# Substitutions in a minibinder against an Arcobacteraceae beta-lactamase

Target, a beta-lactamase from Arcobacteraceae: MKKIVLFFILVKSLYAENFNDVTKALEKDDYKNAYTILKSLENKQDKNVLFELARLYDYGCWVRQNISEAVKYYKKAAALGHVEAKYNLGIIYYLGEDNLKNSDGKITACNKYMDEKDDIKPSLAVLQADDKEALNWFLKANKEGHSEAKNSINLICDSKPEICKQK

Starting minibinder: DDDEEAEELAEEMLEELREIRERKEEAGSSGSSSLSPEDQKAIFFILALKRALGRTFSSPLIEQVSDFLSELAQ

All complexes described here were modelled, and every binding outcome is a prediction drawn from them, not a measurement.

1. The first mutant carried p.Leu9Phe + p.Phe44Leu + p.Arg51Lys. In the starting binder, which served as the template, Leu9 grazed target Lys106, and the backbone of Arg51 hydrogen-bonded to target Tyr59. Phe44, in helix 2, lay against a largely hydrophobic target patch of Ile91, Tyr94, Leu95, Phe138, Ser152, Leu155 and Ile156. Set against the template, the mutant's predicted binding was far inferior, and it was dropped. No reliable bound arrangement emerged, so neither new contacts nor a responsible substitution could be identified.

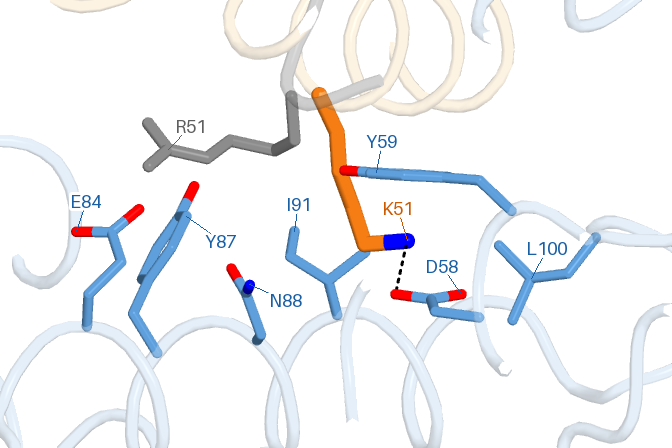
The p.Arg51Lys site near target Tyr59, Glu84, Tyr87, Asn88 and Ile91, with the old side chain gray, the new one orange and target residues blue. Dashes in these pictures mark polar contacts in a single prediction; the text goes by what most predictions agree on, which may be fewer bonds.

2. Next came p.Leu9Gln + p.Phe45Lys + p.Arg51Lys. Leu9 and Arg51 had the contacts just described, while Phe45 brushed target Leu95 and Asn99. With these substitutions, the binder was predicted to bind more tightly and became the template. Gln9 hydrogen-bonded to the backbone of target Gly105, and Lys45 met Leu95 and hydrogen-bonded to Asn99. Lys51 formed a salt bridge with target Glu84, hydrogen-bonded to Asn88 and rested against Tyr87 and Ile91. Lysine's charged tip and hydrocarbon stem plausibly suited that mixed surface, although no substitution could be credited individually.

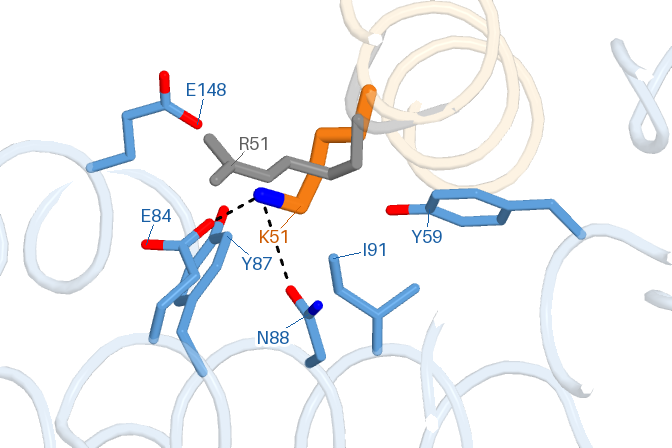
The p.Arg51Lys substitution beside target Glu84, Tyr87, Asn88 and Ile91.

3. The binder was changed by p.Arg55Phe. Its Arg55, in helix 2, had touched target Leu26 and the target's own Arg55, placing like charges close together. What followed was a predicted enhancement of binding, and the mutant became the template. Phe55 nestled among target Leu26, Tyr31, Arg55, Leu56, Tyr59 and Cys61. This lone substitution probably helped both by removing repulsion and by covering a mostly nonpolar surface.

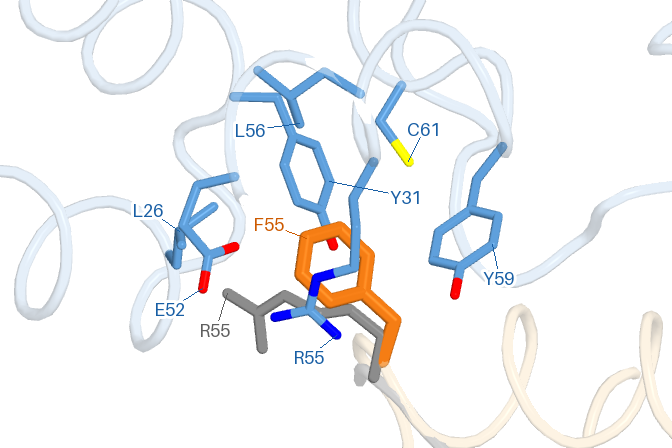
The p.Arg55Phe substitution among target Leu26, Tyr31, Arg55, Leu56, Tyr59 and Cys61.

4. This mutant combined p.Ala6Leu + p.Lys51Gln + p.Phe55Met. Binder Ala6 had no lasting target contact, Lys51 engaged target Glu84, Asn88 and Ile91, and Phe55 occupied the patch around Tyr31 and Tyr59. Modelled binding was essentially indistinguishable from that of the template, which was retained. Leu6 reached target Ala109, Gln51 hydrogen-bonded to Glu84 and Asn88, and Met55 kept Tyr31, Arg55 and Tyr59. The replacements may have preserved enough of the original chemistry, or a gain at one site may have masked a loss at another.

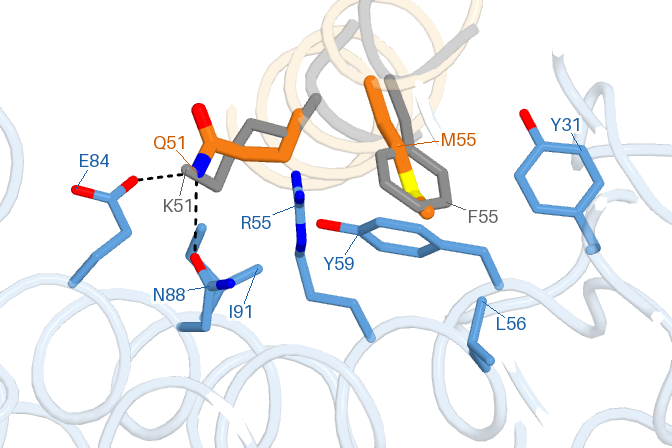
The p.Lys51Gln + p.Phe55Met substitutions with target Tyr31, Arg55, Tyr59, Glu84 and Asn88.

5. The template received p.Gln40Val + p.Leu47Ile + p.Leu69Ile. Binder Gln40 had hydrogen-bonded to target Tyr94, Ser159 and the Leu155 backbone. Leu47 had leaned on target Tyr87 and Ile91, while Leu69, in helix 3, had no persistent partner. The result was a tighter predicted binder, adopted as the template. Val40 sat against Tyr94, Leu155 and Ser159, Ile47 kept Ile91, and Ile69 just reached Leu155. Burying a polar group costs its bonds to water, so valine may have suited this edge of the hydrophobic patch better, but its effect was not isolated.

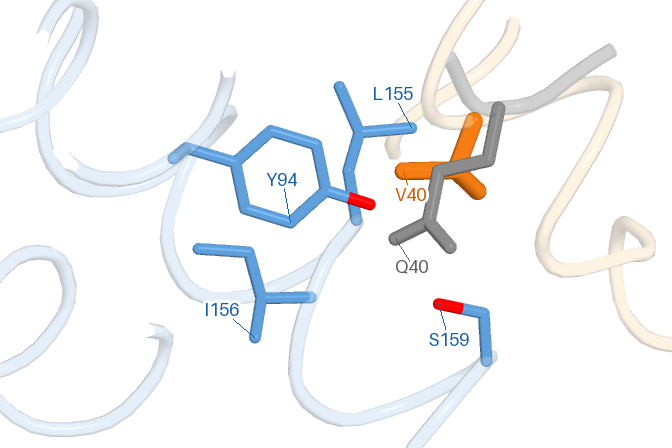
The p.Gln40Val substitution near target Tyr94, Leu155, Ile156 and Ser159.

6. The single substitution p.Phe44Trp replaced the ring that contacted target Tyr94, Leu95, Phe138, Ser152, Leu155 and Ile156. Predicted binding was impaired, and the template stood. Trp44 reached the same residues, but binder Val40 and Ile43 both lost touch with target Leu155. The bulkier ring apparently gained no new partners and may have levered the neighboring helical turn away from the target.

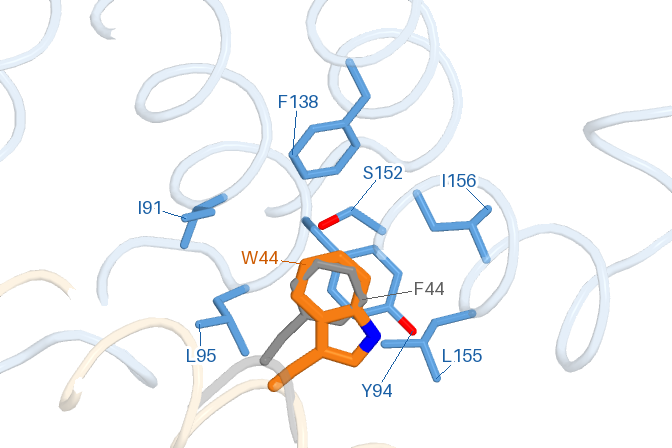
The p.Phe44Trp substitution among target Tyr94, Leu95, Phe138, Ser152, Leu155 and Ile156.

7. Another mutant carried p.Glu22Ala + p.Phe44Ile + p.Thr56Val. Binder Glu22 made no regular contact, Phe44 filled its hydrophobic patch, and Thr56 touched target Tyr31. Compared with the template, predicted binding was about equal, and nothing was carried forward. Ala22 remained unengaged, and Val56 added target Ala109. Ile44 kept Tyr94, Leu95 and Ser152 but fell short of Phe138, Leu155 and Ile156. Binder Ile47 lost target Ile91, while binder Pro37 gained Ser159 and Lys160 and Val40 gained Ile156, possibly offsetting the losses.

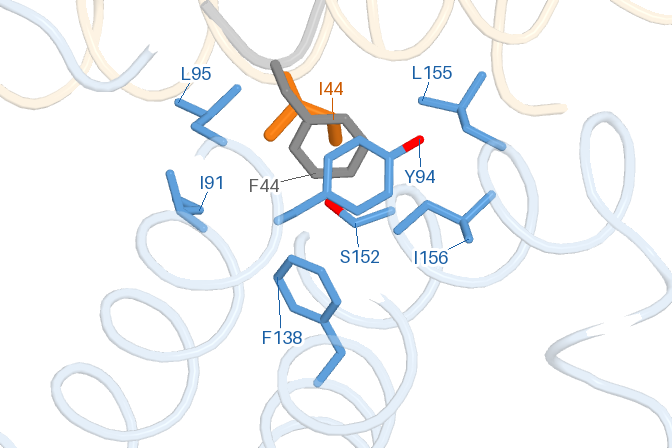
The p.Phe44Ile substitution with target Tyr94, Leu95, Phe138 and Ser152.

8. Then p.Phe44Ile was tested alone, again replacing the ring lodged between target Tyr94, Phe138 and Leu155. The modelled binder was neither tighter nor weaker, so Phe44 stayed. Ile44 made the same reduced contacts as before, with the same shifts at binder Pro37, Val40 and Ile47. An aromatic ring therefore seemed dispensable here, provided that nearby residues could compensate for a smaller hydrophobic side chain.

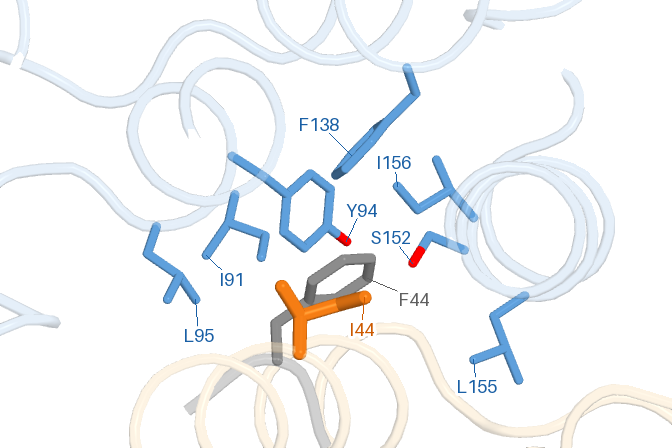
The lone p.Phe44Ile substitution near target Ile91, Tyr94, Leu95, Leu155 and Ile156.

9. The binder was altered by p.Glu22Ala + p.Leu35Val + p.Thr56Val. Glu22 had no stable partner, loop residue Leu35 skimmed target Leu155 and Ser159, and Thr56 met Tyr31. There was no net effect on predicted binding, and the template was kept. Ala22 and Val35 behaved like their predecessors, while Val56 reached target Ala109 and Tyr113 as well as Tyr31. Binder Ser34 gained target Asp158, and Pro37 took over Ser159 from Val40. These peripheral contacts evidently added little overall.

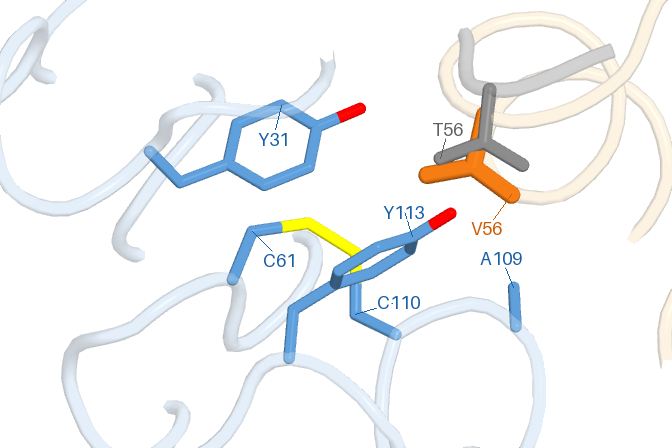
The p.Thr56Val substitution beside target Tyr31, Ala109 and Tyr113.

10. The substitution p.Leu49Asp affected a helix 2 residue with no consistent target contact in the template. The mutant matched the template in computed binding and was not adopted. Asp49 touched target Ile107 but formed no salt bridge. The position probably lay far enough toward the rim to accept a charge without benefiting from it.

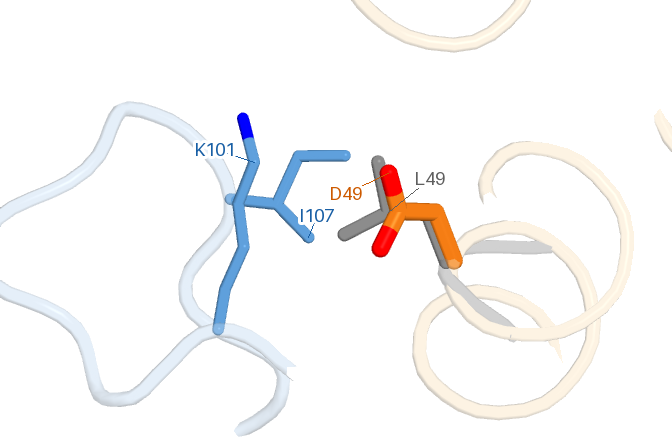
The p.Leu49Asp substitution near target Lys101 and Ile107.

11. This mutant bore p.Lys50His + p.Lys51Gly + p.Phe55Ala. Binder Lys50 and Lys51 had formed salt bridges with target Glu148 and Glu84, respectively, and Phe55 had covered the Tyr31 and Tyr59 patch. Once these substitutions were introduced, the binder was predicted to be weaker and was discarded. His50 held no contact, Gly51 only grazed Tyr59, and Ala55 lightly touched target Arg55 and Tyr59. Losing both charge pairing and nonpolar coverage likely explained the decline, and glycine may also have loosened the helix. The individual shares could not be separated.

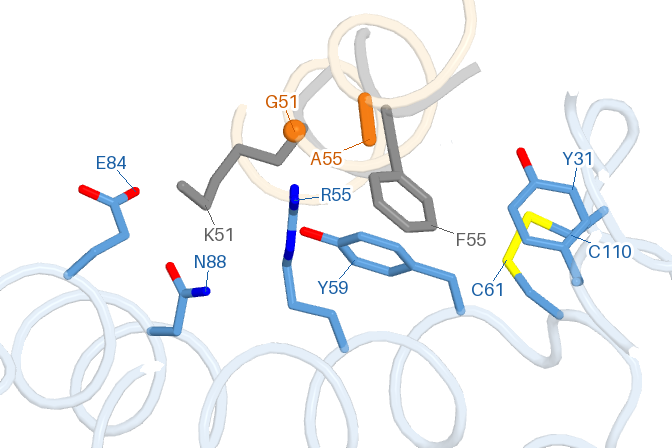
The p.Lys51Gly + p.Phe55Ala substitutions with target Tyr31, Arg55, Tyr59, Glu84 and Asn88.

12. In helix 3, p.Ser70Ala replaced a serine that hydrogen-bonded to target Asn151. Predicted binding was about unchanged, and the template remained. Ala70 made only faint contact with Asn151. The hydrogen bond was probably worth little, as is common where water can satisfy the same groups.

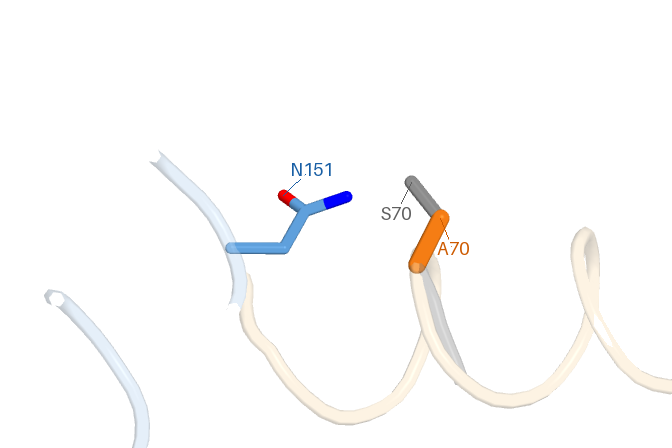
The p.Ser70Ala substitution next to target Asn151.

13. The template was given p.Leu35Val + p.Phe44Pro + p.Ser70Ala. Binder Leu35 had brushed target Leu155 and Ser159, Phe44 had spanned its hydrophobic patch, and Ser70 had bonded to Asn151. The mutant's modelled binding proved far inferior, and it was set aside. Val35 lost contact and Ala70 scarcely met Asn151. Pro44 retained only target Tyr94, and binder Val40 lost Leu155. Because the other substitutions had been tolerated in earlier mutants, proline was the likeliest cause: it left the patch largely uncovered and, lacking a backbone NH, could have distorted helix 2.

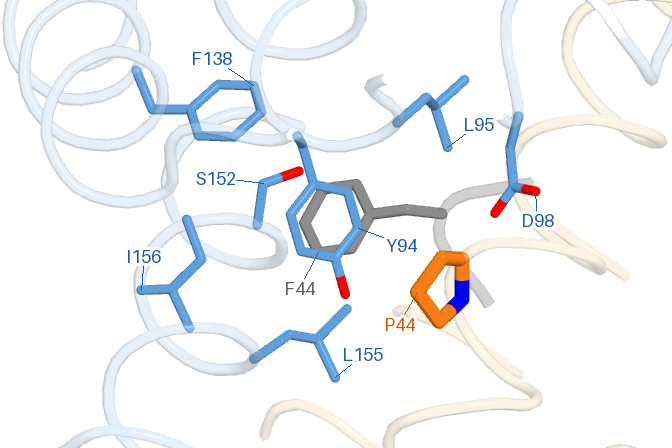
The p.Phe44Pro substitution with target Tyr94, Leu95, Phe138, Ser152, Leu155 and Ile156.

14. The substitution p.Ile47Gln put a polar side chain where isoleucine had rested against target Ile91. The binder was expected to hold neither more nor less tightly, so Ile47 was kept. Gln47 hydrogen-bonded to target Tyr87 and Glu148 instead. With polar and nonpolar partners both in reach, it seemed to trade one interaction for another of similar value.

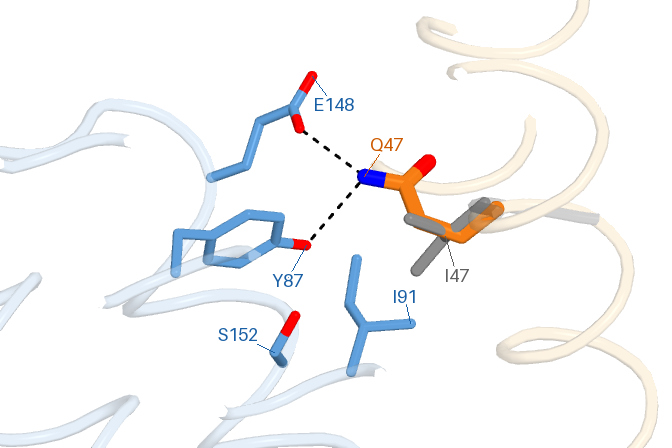
The p.Ile47Gln substitution near target Tyr87, Ile91 and Glu148.

15. The binder was modified by p.Ile47Leu + p.Ala48Lys + p.Ala52Arg. Ile47 had contacted target Ile91, Ala48 had skirted Ile91 and Leu95, and Ala52 had abutted Tyr59. No net change in predicted binding followed, and the template stood. Leu47 kept Ile91. Lys48 formed a salt bridge with target Asp58, hydrogen-bonded to Asn99 and lay along Ile91 and Leu95. Arg52 hydrogen-bonded to the Tyr59 backbone and touched Ile107 and the like-charged Lys101. That repulsion, with the cost of immobilizing long side chains, may have cancelled the added interactions.

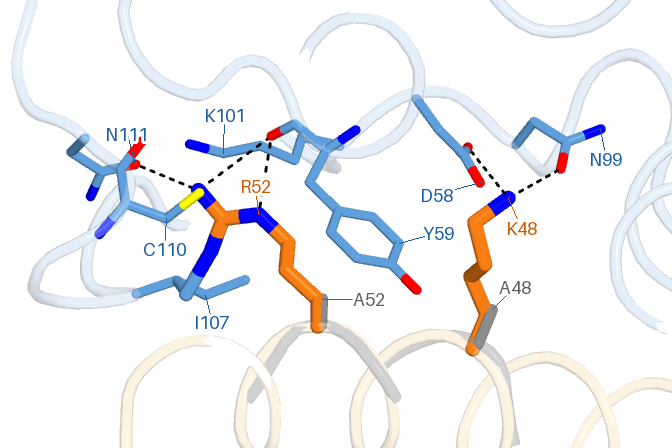
The p.Ala48Lys + p.Ala52Arg substitutions with target Asp58, Tyr59, Asn99, Lys101 and Ile107.

The best design overall was mutant 5, predicted to bind far better than the starting binder, with a confidently modelled interface. It carried p.Leu9Gln + p.Gln40Val + p.Phe45Lys + p.Leu47Ile + p.Arg51Lys + p.Arg55Phe + p.Leu69Ile.

Final sequence: DDDEEAEEQAEEMLEELREIRERKEEAGSSGSSSLSPEDVKAIFKIIALKKALGFTFSSPLIEQVSDFISELAQ

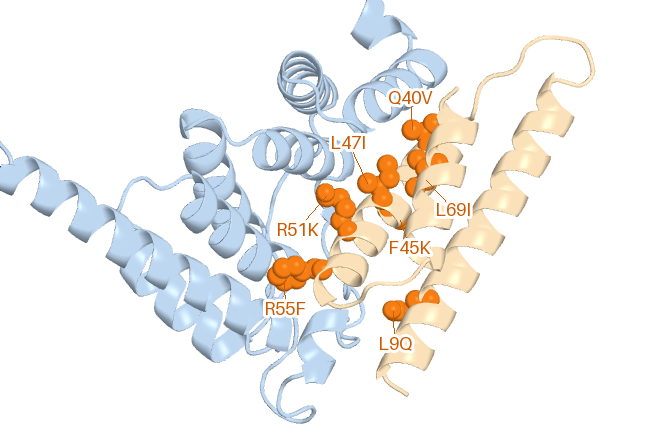
The final complex, with the target pale blue, the binder pale orange and side chains that differ from the start as orange spheres.

For this target, the predictions favored a binder whose helix 2 linked two hydrophobic patches. Binder position 44 suited phenylalanine or isoleucine against target Tyr94, Leu95 and their neighbors, flanked by Val40 and Ile43 near target Leu155. Position 55 favored phenylalanine against target Tyr31 and Tyr59, the only gain traced to a single substitution, while methionine was tolerated in combination. Between the patches, the favored design paired Lys50 with target Glu148 and Lys51 with target Glu84 and Asn88, where glutamine also appeared workable. Binder positions 47, 49 and 70 were permissive, and extra contacts from positions 48, 52 and 56 brought no net predicted gain. The models argued against arginine facing target Arg55, tryptophan or proline at position 44, and stripping the contacts of positions 50, 51 and 55 together.